The problem at this site was how to grip a mostly helical surface where leucines and other apolar side chains lie among acidic and polar ones. A binder has to cover the greasy parts without stranding a charge or a hydrogen-bonding group away from water. The target was a YbaB/EbfC family nucleoid-associated protein from an unclassified Microbacterium, possibly just one domain of it, and the binder was a nanobody. Nothing was measured at the bench: every structure and outcome here was computed.

Target sequence: MDDATSRAITAMHERIDAQIAQAQRLAEDSARLTAQVESTVVEVSSSDRTVTVRARPSGAVDEVALGPSAAERDPRVLGALITETVARAQRAAAERAVSEMAAILGADSPLVAETRAELERAFPGPRGGEGIRYS

Starting nanobody: EVQLVESGGGLVQPGGSLRLSCTTSTSSALLVNAGWYRQAPGKQRELVASIFGGTNTNYADSMKGRFTISRDNARNTVFLEMNNLTTEDTAVYYCNARIWRVLFGLKNYWGQGTQVTVSS

In silico complex, binder last:
């Protein structure tokens, strides 16, 4: 067997081994992404801390907690504050999930870029400079 | 409510080729994972091919060299090109996708399946 044939066989084996290793890493990364997204909960408070919301990337709201000052608010004002805080919490949870996707797939991934664009269309920006807290 | 619709199945002779399509009712640009599985009568559903992150493919050992998974985001479609088919490839082929949806999170969807029959 000549040297050129031996080198070609060796190069093919190395490509096959690299493909197998890549497939294993991709399966692990897919499982990690799923687990991280499903365990993500983000907590956001209104600037005066009257309202605190816990939300998931799915849009699920796990909790709305009201501080002591809520009882002294006009109900219409409190309702608006809850609505705003829920939207900010949902956005923050989705942003966290997109960041985890980027950490796994890379910031330059076209999938990450397209997912970010979808997020920005769904949530065009927070209202004012409210105090958002991430855990 | 995302739907996956398979098409392109049918009857083919051994050595022949088929191209399966899986069309999503939403943008396929949001697919985190997509894949094809198959189930022959009396057997468990098995992975045929998958694509992660839009570019990274994985194939079951018995399909290597014969099948190709690809994606066309302009048509919201995932393809499975099947070549050199044998009677052992006879099965119902199912599309599967994991899709990120803003305000719905990461969801897993299955199509209804398309029959592939390889016989002379």
């Amino acid at each position: 067997m000549d040297d050129a044939t031996s080198r070609a066989i060796t190069a093919m084996h190395e490509r096959i081994d690299a493909q197998i290793a890549q497939a294993q890493r991709l399966a692990e990364d897919s499982a990690r992404l799923t687990a991280q997204v499903e365990s993500t909960v983000v907590e956001v408070s209104s600037s005066d801390r009257t309202v605190t919301v816990r939300a998931r990337p799915s849009g699920a709201v796990d909790e709305v907690a009201l501080g002591p000052s809520a009882a002294e608010r006009d109900p219409r004002v409190l309702g608006a504050l809850i609505t705003e805080t829920v939207a900010r919490a949902q956005r923050a949870a989705a942003e966290r999930a997109v960041s985890e996707m980027a950490a796994i797939l890379g910031a330059d991934s076209p999938l990450v870029a397209e997912t970010r664009a979808e997020l920005e269309r769904a949530f065009p920006g927070p209202r004012g400079g409210e105090g958002i807290r991430y855990s | 409510e995302v739907q996956l619709v398979e098409s392109g199945g049918g009857l083919v002779q051994p050595g022949g080729s088929l191209r399966l399509s899986c069309t999503t009712s939403t943008s396929s640009a949001l697919l985190v994972n997509a894949g094809w599985y198959r189930q022959a009568p009396g057997k468990q559903r098995e992975l045929v091919a998958s694509i992660f992150g839009g570019t990274n493919t994985n194939y079951a050992d018995s399909m290597k060299g014969r099948f190709t998974i690809s994606r066309d985001n302009a048509r919201n479609t995932v393809f499975l090109e099947m070549n050199n088919l044998t009677t052992e490839d006879t099965a119902v082929y199912y599309c599967n996708a994991r899709i990120w949806r803003v305000l719905f999170g990461l969801k897993n969807y299955w199509g209804q399946g398309t029959q592939v029959t390889v016989s002379s």

Numbering runs sequentially along each chain and follows no antibody scheme. In the starting model, CDR1 lay by target Leu111 and Glu114, CDR2 covered the area around target Leu26, and CDR3 reached from target Thr34 across to Phe123. Each step was made on the best design so far and compared with it.

## Step 1: positions 52, 98 and 105

Together, p.Phe52Ser, p.Arg98Ser and p.Gly105Ser gave a predicted loss. Binder Phe52 had covered target Leu26, Asp29, Ser30, Ile104 and Leu105, Arg98 had hydrogen-bonded to target Ser30 and Thr34, and Gly105 had grazed target Pro57 and Ser58. The variant could not be placed reliably on the target, so its contacts were unknown. Serine has neither the ring's surface nor arginine's reach, but no single mutation could be blamed.

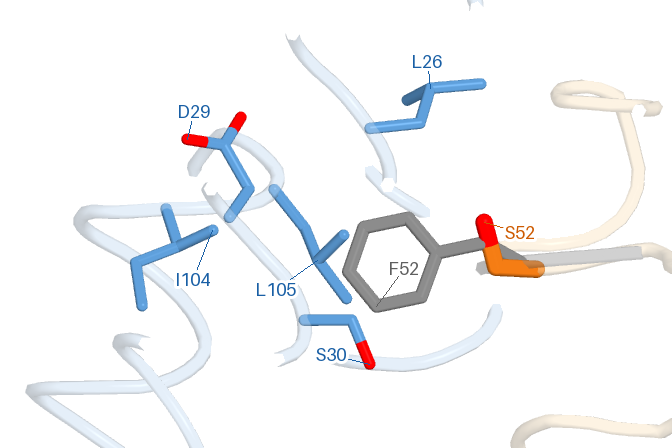
The p.Phe52Ser variant is laid onto the earlier pose by target Leu26, Asp29, Ser30, Ile104 and Leu105, with the old side chain gray, the new one orange and target residues blue. Only one of the repeated predictions is pictured each time, with dashes for its possible hydrogen bonds; the text follows the consensus of the predictions, so the two can differ.

## Step 2: position 103

The CDR3 mutation p.Leu103Gly was predicted to bind worse. The leucine had rested against target Gln90 and Phe123, and without it the binding mode became uncertain. Glycine removes the whole side chain and loosens the backbone, either of which could have cost the loop its hold.

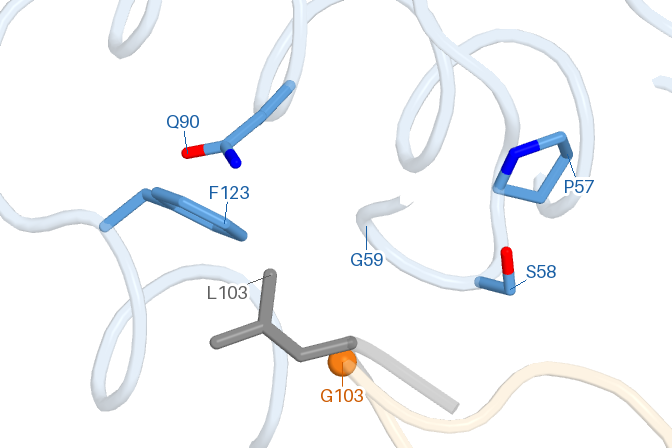
The p.Leu103Gly mutation is shown with target Pro57, Ser58, Gly59, Gln90 and Phe123.

## Step 3: position 30

In CDR1, p.Leu30Tyr came out behind in the prediction. Binder Leu30 had leaned on target Glu114, while the tyrosine variant yielded no trustworthy complex. A long, rigid phenol may have been too much to fit against that helix.

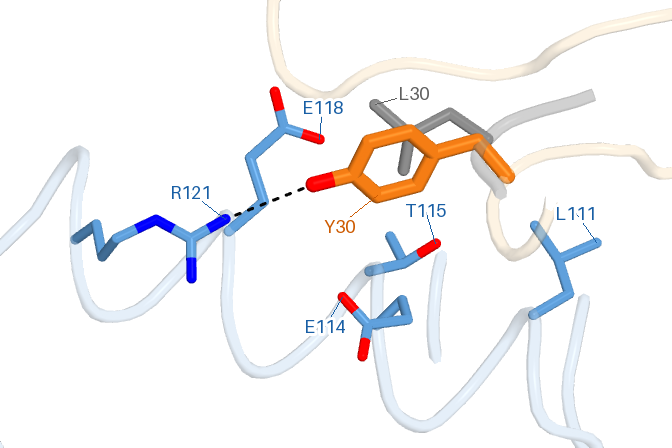
The p.Leu30Tyr mutation appears beside target Leu111, Glu114, Thr115, Glu118 and Arg121.

## Step 4: position 31

The calculation disfavored p.Leu31Asp. Binder Leu31 had only brushed target Leu111, and the variant's placement was unreliable. So light a contact hardly explained the loss, though a carboxylate would be an awkward neighbor for a leucine and for the acidic residues along the same helix.

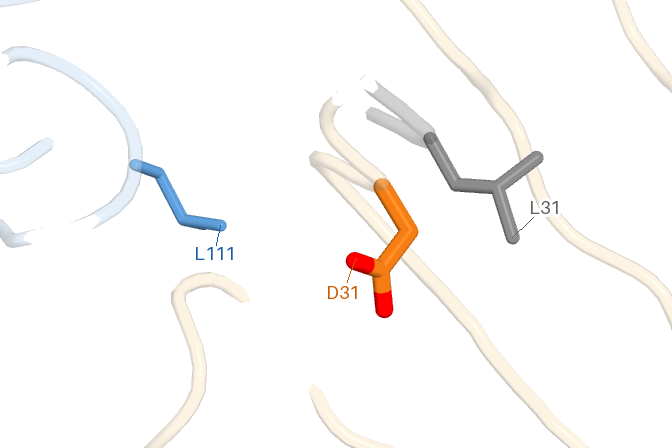
The p.Leu31Asp mutation is drawn with target Leu111.

## Step 5: position 103

The isomeric swap p.Leu103Ile was predicted to be deleterious. No dependable model showed whether isoleucine could keep the contacts with target Gln90 and Phe123. Size and hydrophobicity were essentially unchanged, so, taken with the glycine result, this suggested a need for leucine's particular shape.

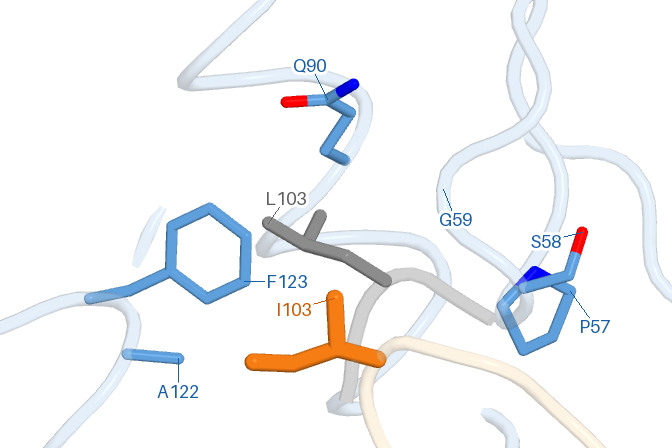
The p.Leu103Ile mutation is shown among target Pro57, Ser58, Gly59, Gln90, Ala122 and Phe123.

## Step 6: position 52

On its own, p.Phe52Met produced a predicted loss, with no well-defined complex. Methionine is apolar and similar in bulk, but its flexible chain probably could not stand in for a flat ring spanning target Leu26 on one helix and Ile104 and Leu105 on another.

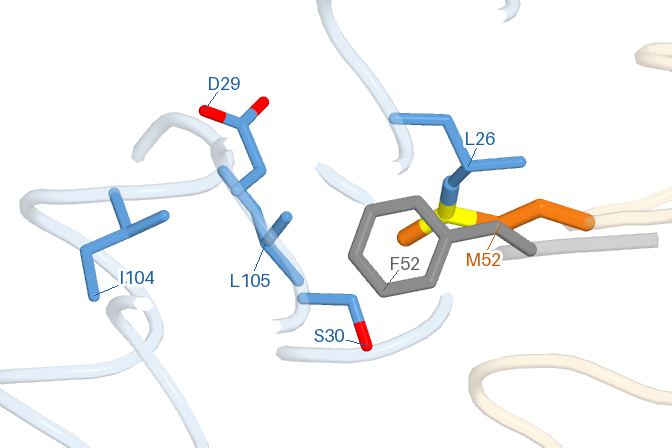
The p.Phe52Met mutation faces target Leu26, Asp29, Ser30, Ile104 and Leu105.

## Step 7: position 31

With p.Leu31Tyr, the nanobody was predicted to bind worse. The original glancing contact with target Leu111 again offered little explanation, and the new arrangement was unresolved. Since both aspartate and tyrosine fell behind, an aliphatic residue here may have helped to shape CDR1 itself.

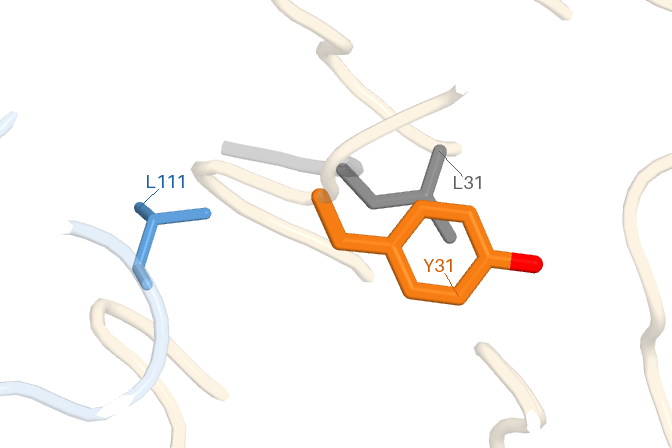
The p.Leu31Tyr mutation is seen next to target Leu111.

## Step 8: position 52

The mutation p.Phe52Ile was disfavored by the calculation. Its binding mode was too uncertain to read. Isoleucine keeps its bulk near the backbone and presumably could not cover the ring's footprint, so hydrophobicity alone seemed insufficient here.

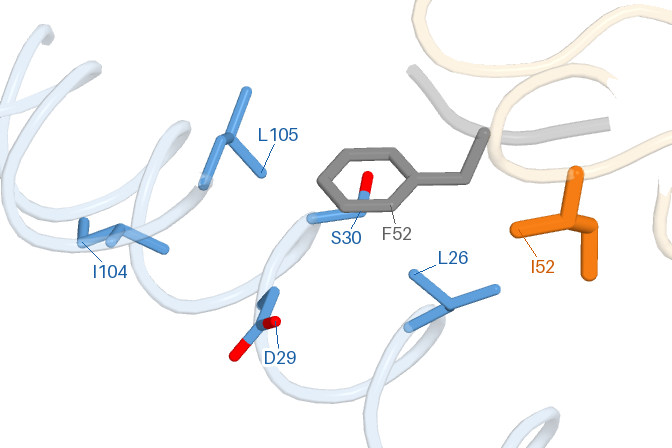
The p.Phe52Ile mutation is set against target Leu26, Asp29, Ser30, Ile104 and Leu105.

## Step 9: position 105

In CDR3, p.Gly105His came out behind in the prediction. The glycine had lain just within reach of the target loop at Pro57 and Ser58, and the histidine variant could not be positioned with confidence. A side chain may have crowded this approach or ruled out a backbone conformation that glycine allows.

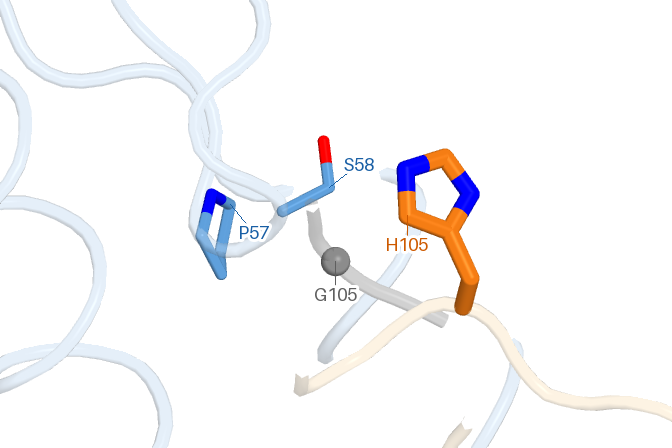
The p.Gly105His mutation is shown by target Pro57 and Ser58.

## Step 10: positions 30, 52 and 102

The combination of p.Leu30Ile, p.Phe52Val and p.Val102Lys was predicted to be deleterious, and gave no reliable complex. Besides altering the contact with target Glu114 and removing the ring at binder position 52, it put a charge where Val102 had nestled among target Glu118, Leu119, Ala122 and Phe123. That mostly apolar niche looked ill suited to lysine despite the glutamate, but the three effects could not be separated.

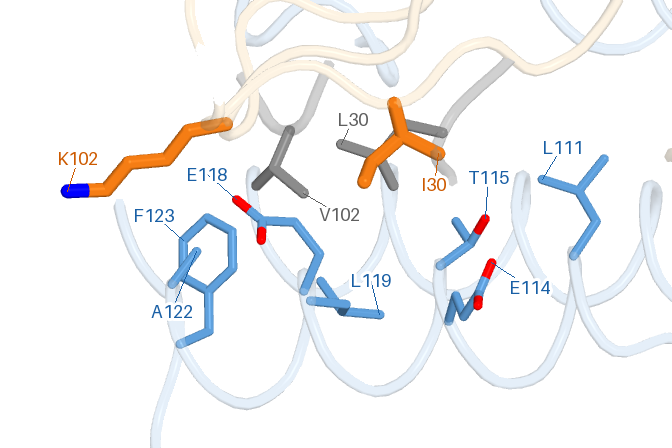
The variant with p.Val102Lys and p.Leu30Ile is laid onto the earlier pose by target Leu111, Glu114, Thr115, Glu118, Leu119, Ala122 and Phe123.

## Step 11: position 104

The mutation p.Phe104Ser was predicted to be neutral and was not carried forward. Before and after, the backbone of binder residue 104 hydrogen-bonded to the backbone of target Ser58. A main-chain bond needs no particular side chain, which probably explains why a whole ring could go without consequence.

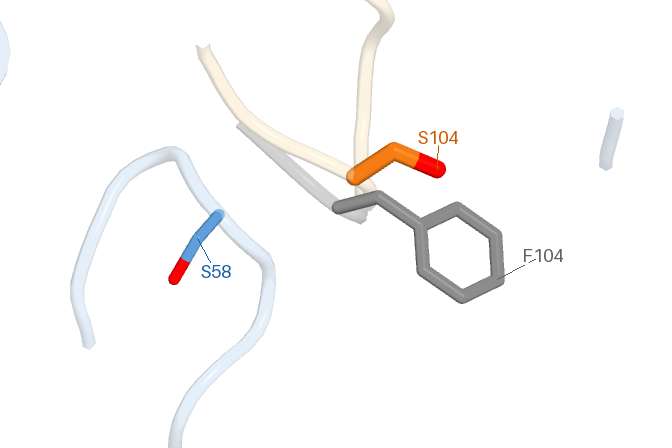
The p.Phe104Ser mutation is drawn with target Ser58.

## Step 12: position 102

A predicted loss followed p.Val102Thr. Threonine has nearly valine's shape but trades a methyl for a hydroxyl. The variant's placement was uncertain, yet a reasonable inference was that the hydroxyl would give up water for little return beside target Leu119, Ala122 and Phe123.

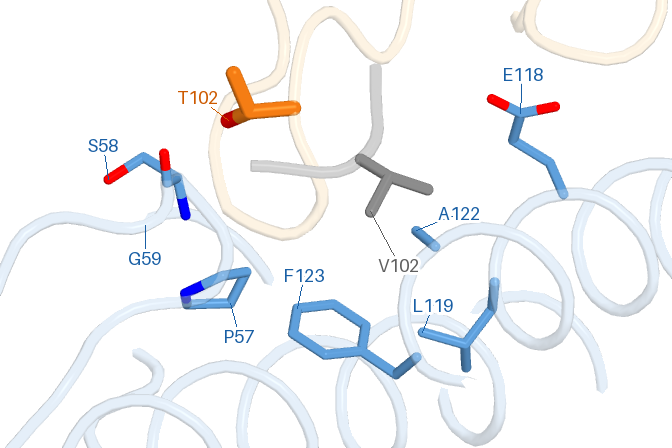
The p.Val102Thr variant is laid onto the earlier pose among target Pro57, Ser58, Gly59, Glu118, Leu119, Ala122 and Phe123.

## Step 13: position 56

In CDR2, p.Asn56Arg gave a predicted gain and became the best design so far. Asparagine had contacted target Leu26; arginine kept that contact and added a salt bridge to target Asp29. Its aliphatic stem and charged tip appeared to suit a leucine and an aspartate one helical turn apart. Elsewhere, binder Leu106 picked up a contact with target Val37.

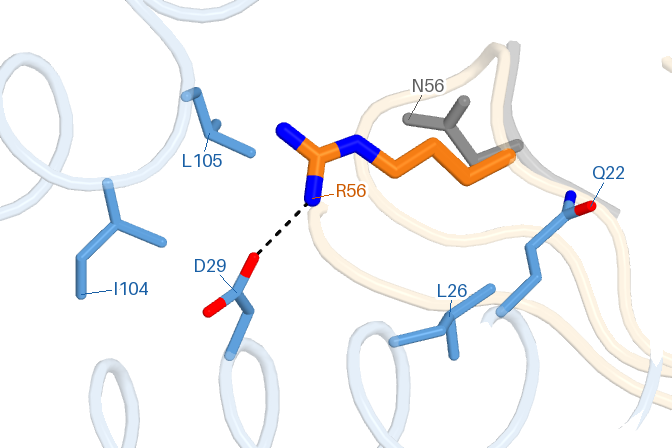
The p.Asn56Arg mutation is shown with target Gln22, Leu26, Asp29, Ile104 and Leu105.

## Step 14: positions 31, 52 and 57

Added to the Arg56 design, p.Leu31Phe, p.Phe52Met and p.Thr57Ser came out behind in the prediction, without a credible binding mode. Binder Leu31 and Thr57 had only skimmed target Leu111 and Leu26, respectively, whereas Phe52 had by then extended its patch to target Leu33. The methionine was the natural suspect after step 6, though the other mutations may have contributed.

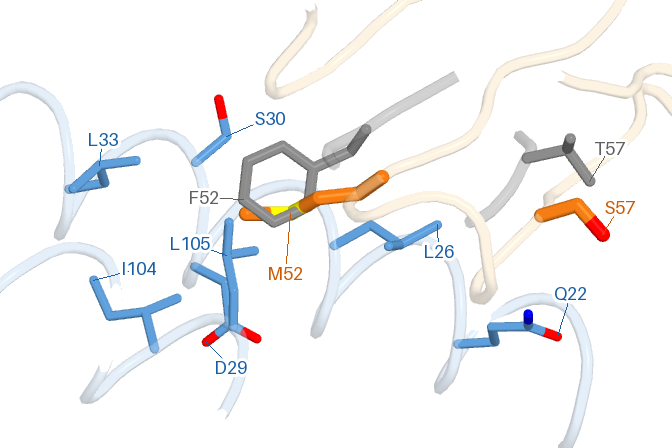
The p.Phe52Met and p.Thr57Ser mutations appear with target Gln22, Leu26, Asp29, Ser30, Leu33, Ile104 and Leu105.

## Step 15: position 100

The CDR3 mutation p.Trp100Phe brought a large predicted gain and was kept. Tryptophan had sat against target Pro57, Ala94, Ala97, Met101 and Thr115. Phenylalanine gave up Ala94, retained the others and reached target Val37. Meanwhile binder Leu30 gained target Thr115, and Val102 lost target Ala122. The smaller ring, which has no polar NH to satisfy, may have seated better in this largely apolar pocket, although the modest contact changes did not account for the size of the effect.

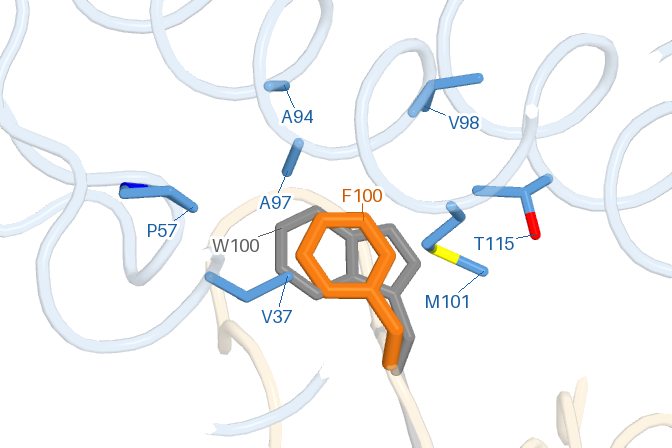
The p.Trp100Phe mutation is surrounded by target Val37, Pro57, Ala94, Ala97, Val98, Met101 and Thr115.

## Step 16: position 30

Made alone on the Arg56 and Phe100 background, p.Leu30Ile was favored by the calculation and carried forward. Isoleucine held on to target Glu114 and Thr115 and added Leu111, perhaps because its branching fitted that helix face more closely.

The change also spread. Binder Arg71 formed a salt bridge with target Glu114, Arg98 settled against target Thr34, and Val102 regained target Ala122, while binder Val32 left target Leu33 and Phe100 drew away from target Val37 and Pro57. The same mutation had been present in step 10, a reminder that a combined result says little about each part.

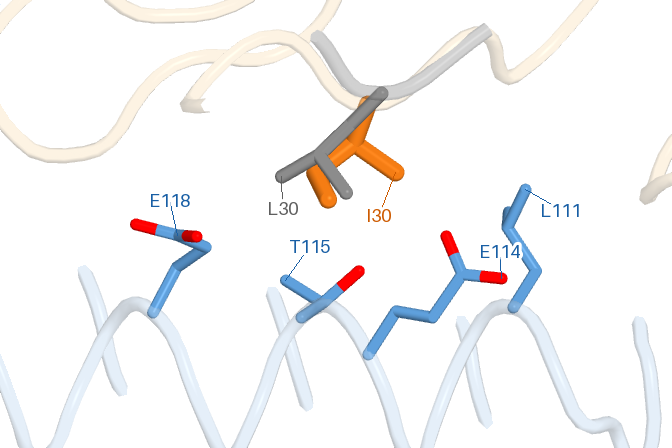
The p.Leu30Ile mutation is shown along target Leu111, Glu114, Thr115 and Glu118.

## Step 17: position 52

With p.Phe52Leu, binding was predicted to be far worse. Leucine still met target Leu26, Asp29 and Ser30, but no longer reached target Leu33, Ile104 or Leu105. Binder Val32 gained target Met101, but the Arg71 salt bridge disappeared and Val102 lost target Ala122 and Phe123. This supported the idea that the ring bridged two helices and steadied the rest of the interface, consistent with every other replacement tried here.

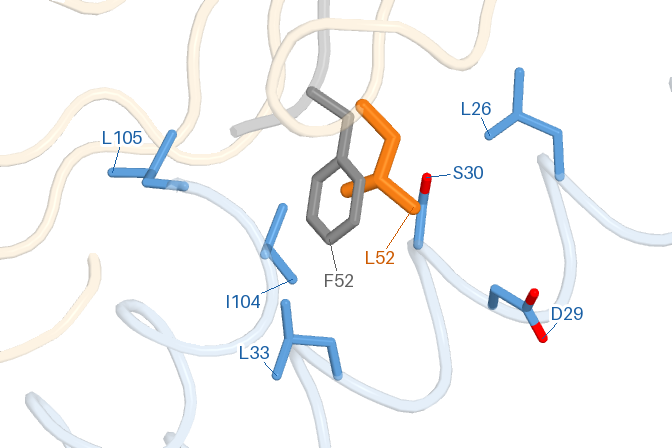
The p.Phe52Leu mutation faces target Leu26, Asp29, Ser30, Leu33, Ile104 and Leu105.

## Step 18: positions 31, 33 and 54

Together, p.Leu31Ile, p.Asn33Leu and p.Gly54Val came out ahead in the prediction and were kept. Binder Ile31 brushed target Leu111, as leucine had. Binder Asn33, whose initial hydrogen bond to target Ser30 had already faded to a light touch, became a leucine grazing target Leu26 and Ser30. Where Gly54 had scarcely reached target Leu111, valine lay against both Pro110 and Leu111.

Binder Arg71 traded its salt bridge for contact with target Leu111, and Ile30 lost target Thr115. Added apolar cover around Leu111 was a plausible source of the gain, but none of the three mutations was tested alone.

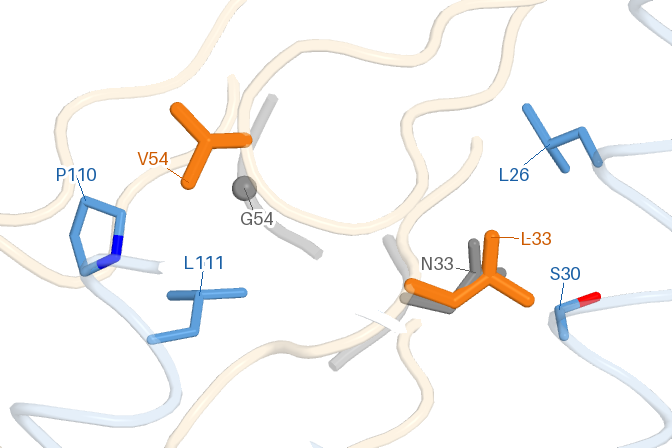
The p.Gly54Val and p.Asn33Leu mutations are drawn with target Leu26, Ser30, Pro110 and Leu111.

## The resulting design

The step 18 design was the best overall, with a confidently modelled interface, and was predicted to bind far better than the start. It carried p.Leu30Ile, p.Leu31Ile, p.Asn33Leu, p.Gly54Val, p.Asn56Arg and p.Trp100Phe.

Final sequence: EVQLVESGGGLVQPGGSLRLSCTTSTSSAIIVLAGWYRQAPGKQRELVASIFGVTRTNYADSMKGRFTISRDNARNTVFLEMNNLTTEDTAVYYCNARIFRVLFGLKNYWGQGTQVTVSS

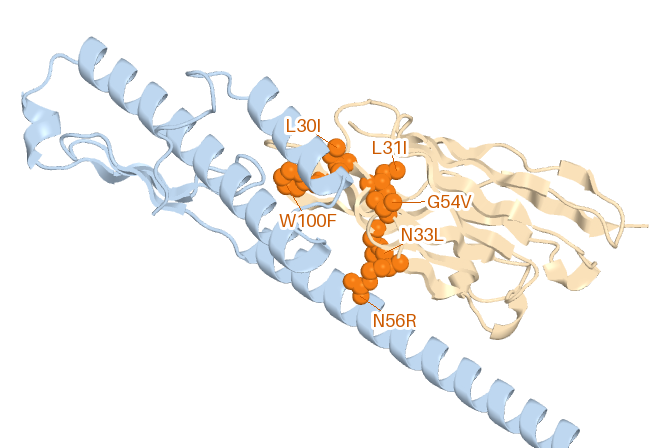
The whole final complex is shown with the target pale blue, the binder pale orange and the side chains that differ from the start as orange spheres.

## What this target wants

The predictions favored an apolar core of closely fitted shapes. That meant phenylalanine at binder position 52, spanning target Leu26, Leu33, Ile104 and Leu105, and phenylalanine over tryptophan at 100, against target Ala97, Met101 and Thr115. Binder Val102 and Leu103 were preferred around target Phe123, and Ile30 beside target Leu111 and Glu114. Binder Ile31, Leu33 and Val54 were supported only as a set.

Among polar contacts, the calculation favored binder Arg56 paired with target Asp29. Binder Arg98 kept hydrogen bonds to target Ser30 and Thr34, though it was never changed alone. Near the target loop at Pro57 and Ser58, the hydrogen bonding ran through the backbone, with glycine preferred at binder position 105 and serine tolerated at 104.

The predictions argued against non-aromatic replacements at binder position 52, polar groups at 102, glycine or isoleucine at 103, tyrosine at 30, aspartate or tyrosine at 31, and histidine at 105.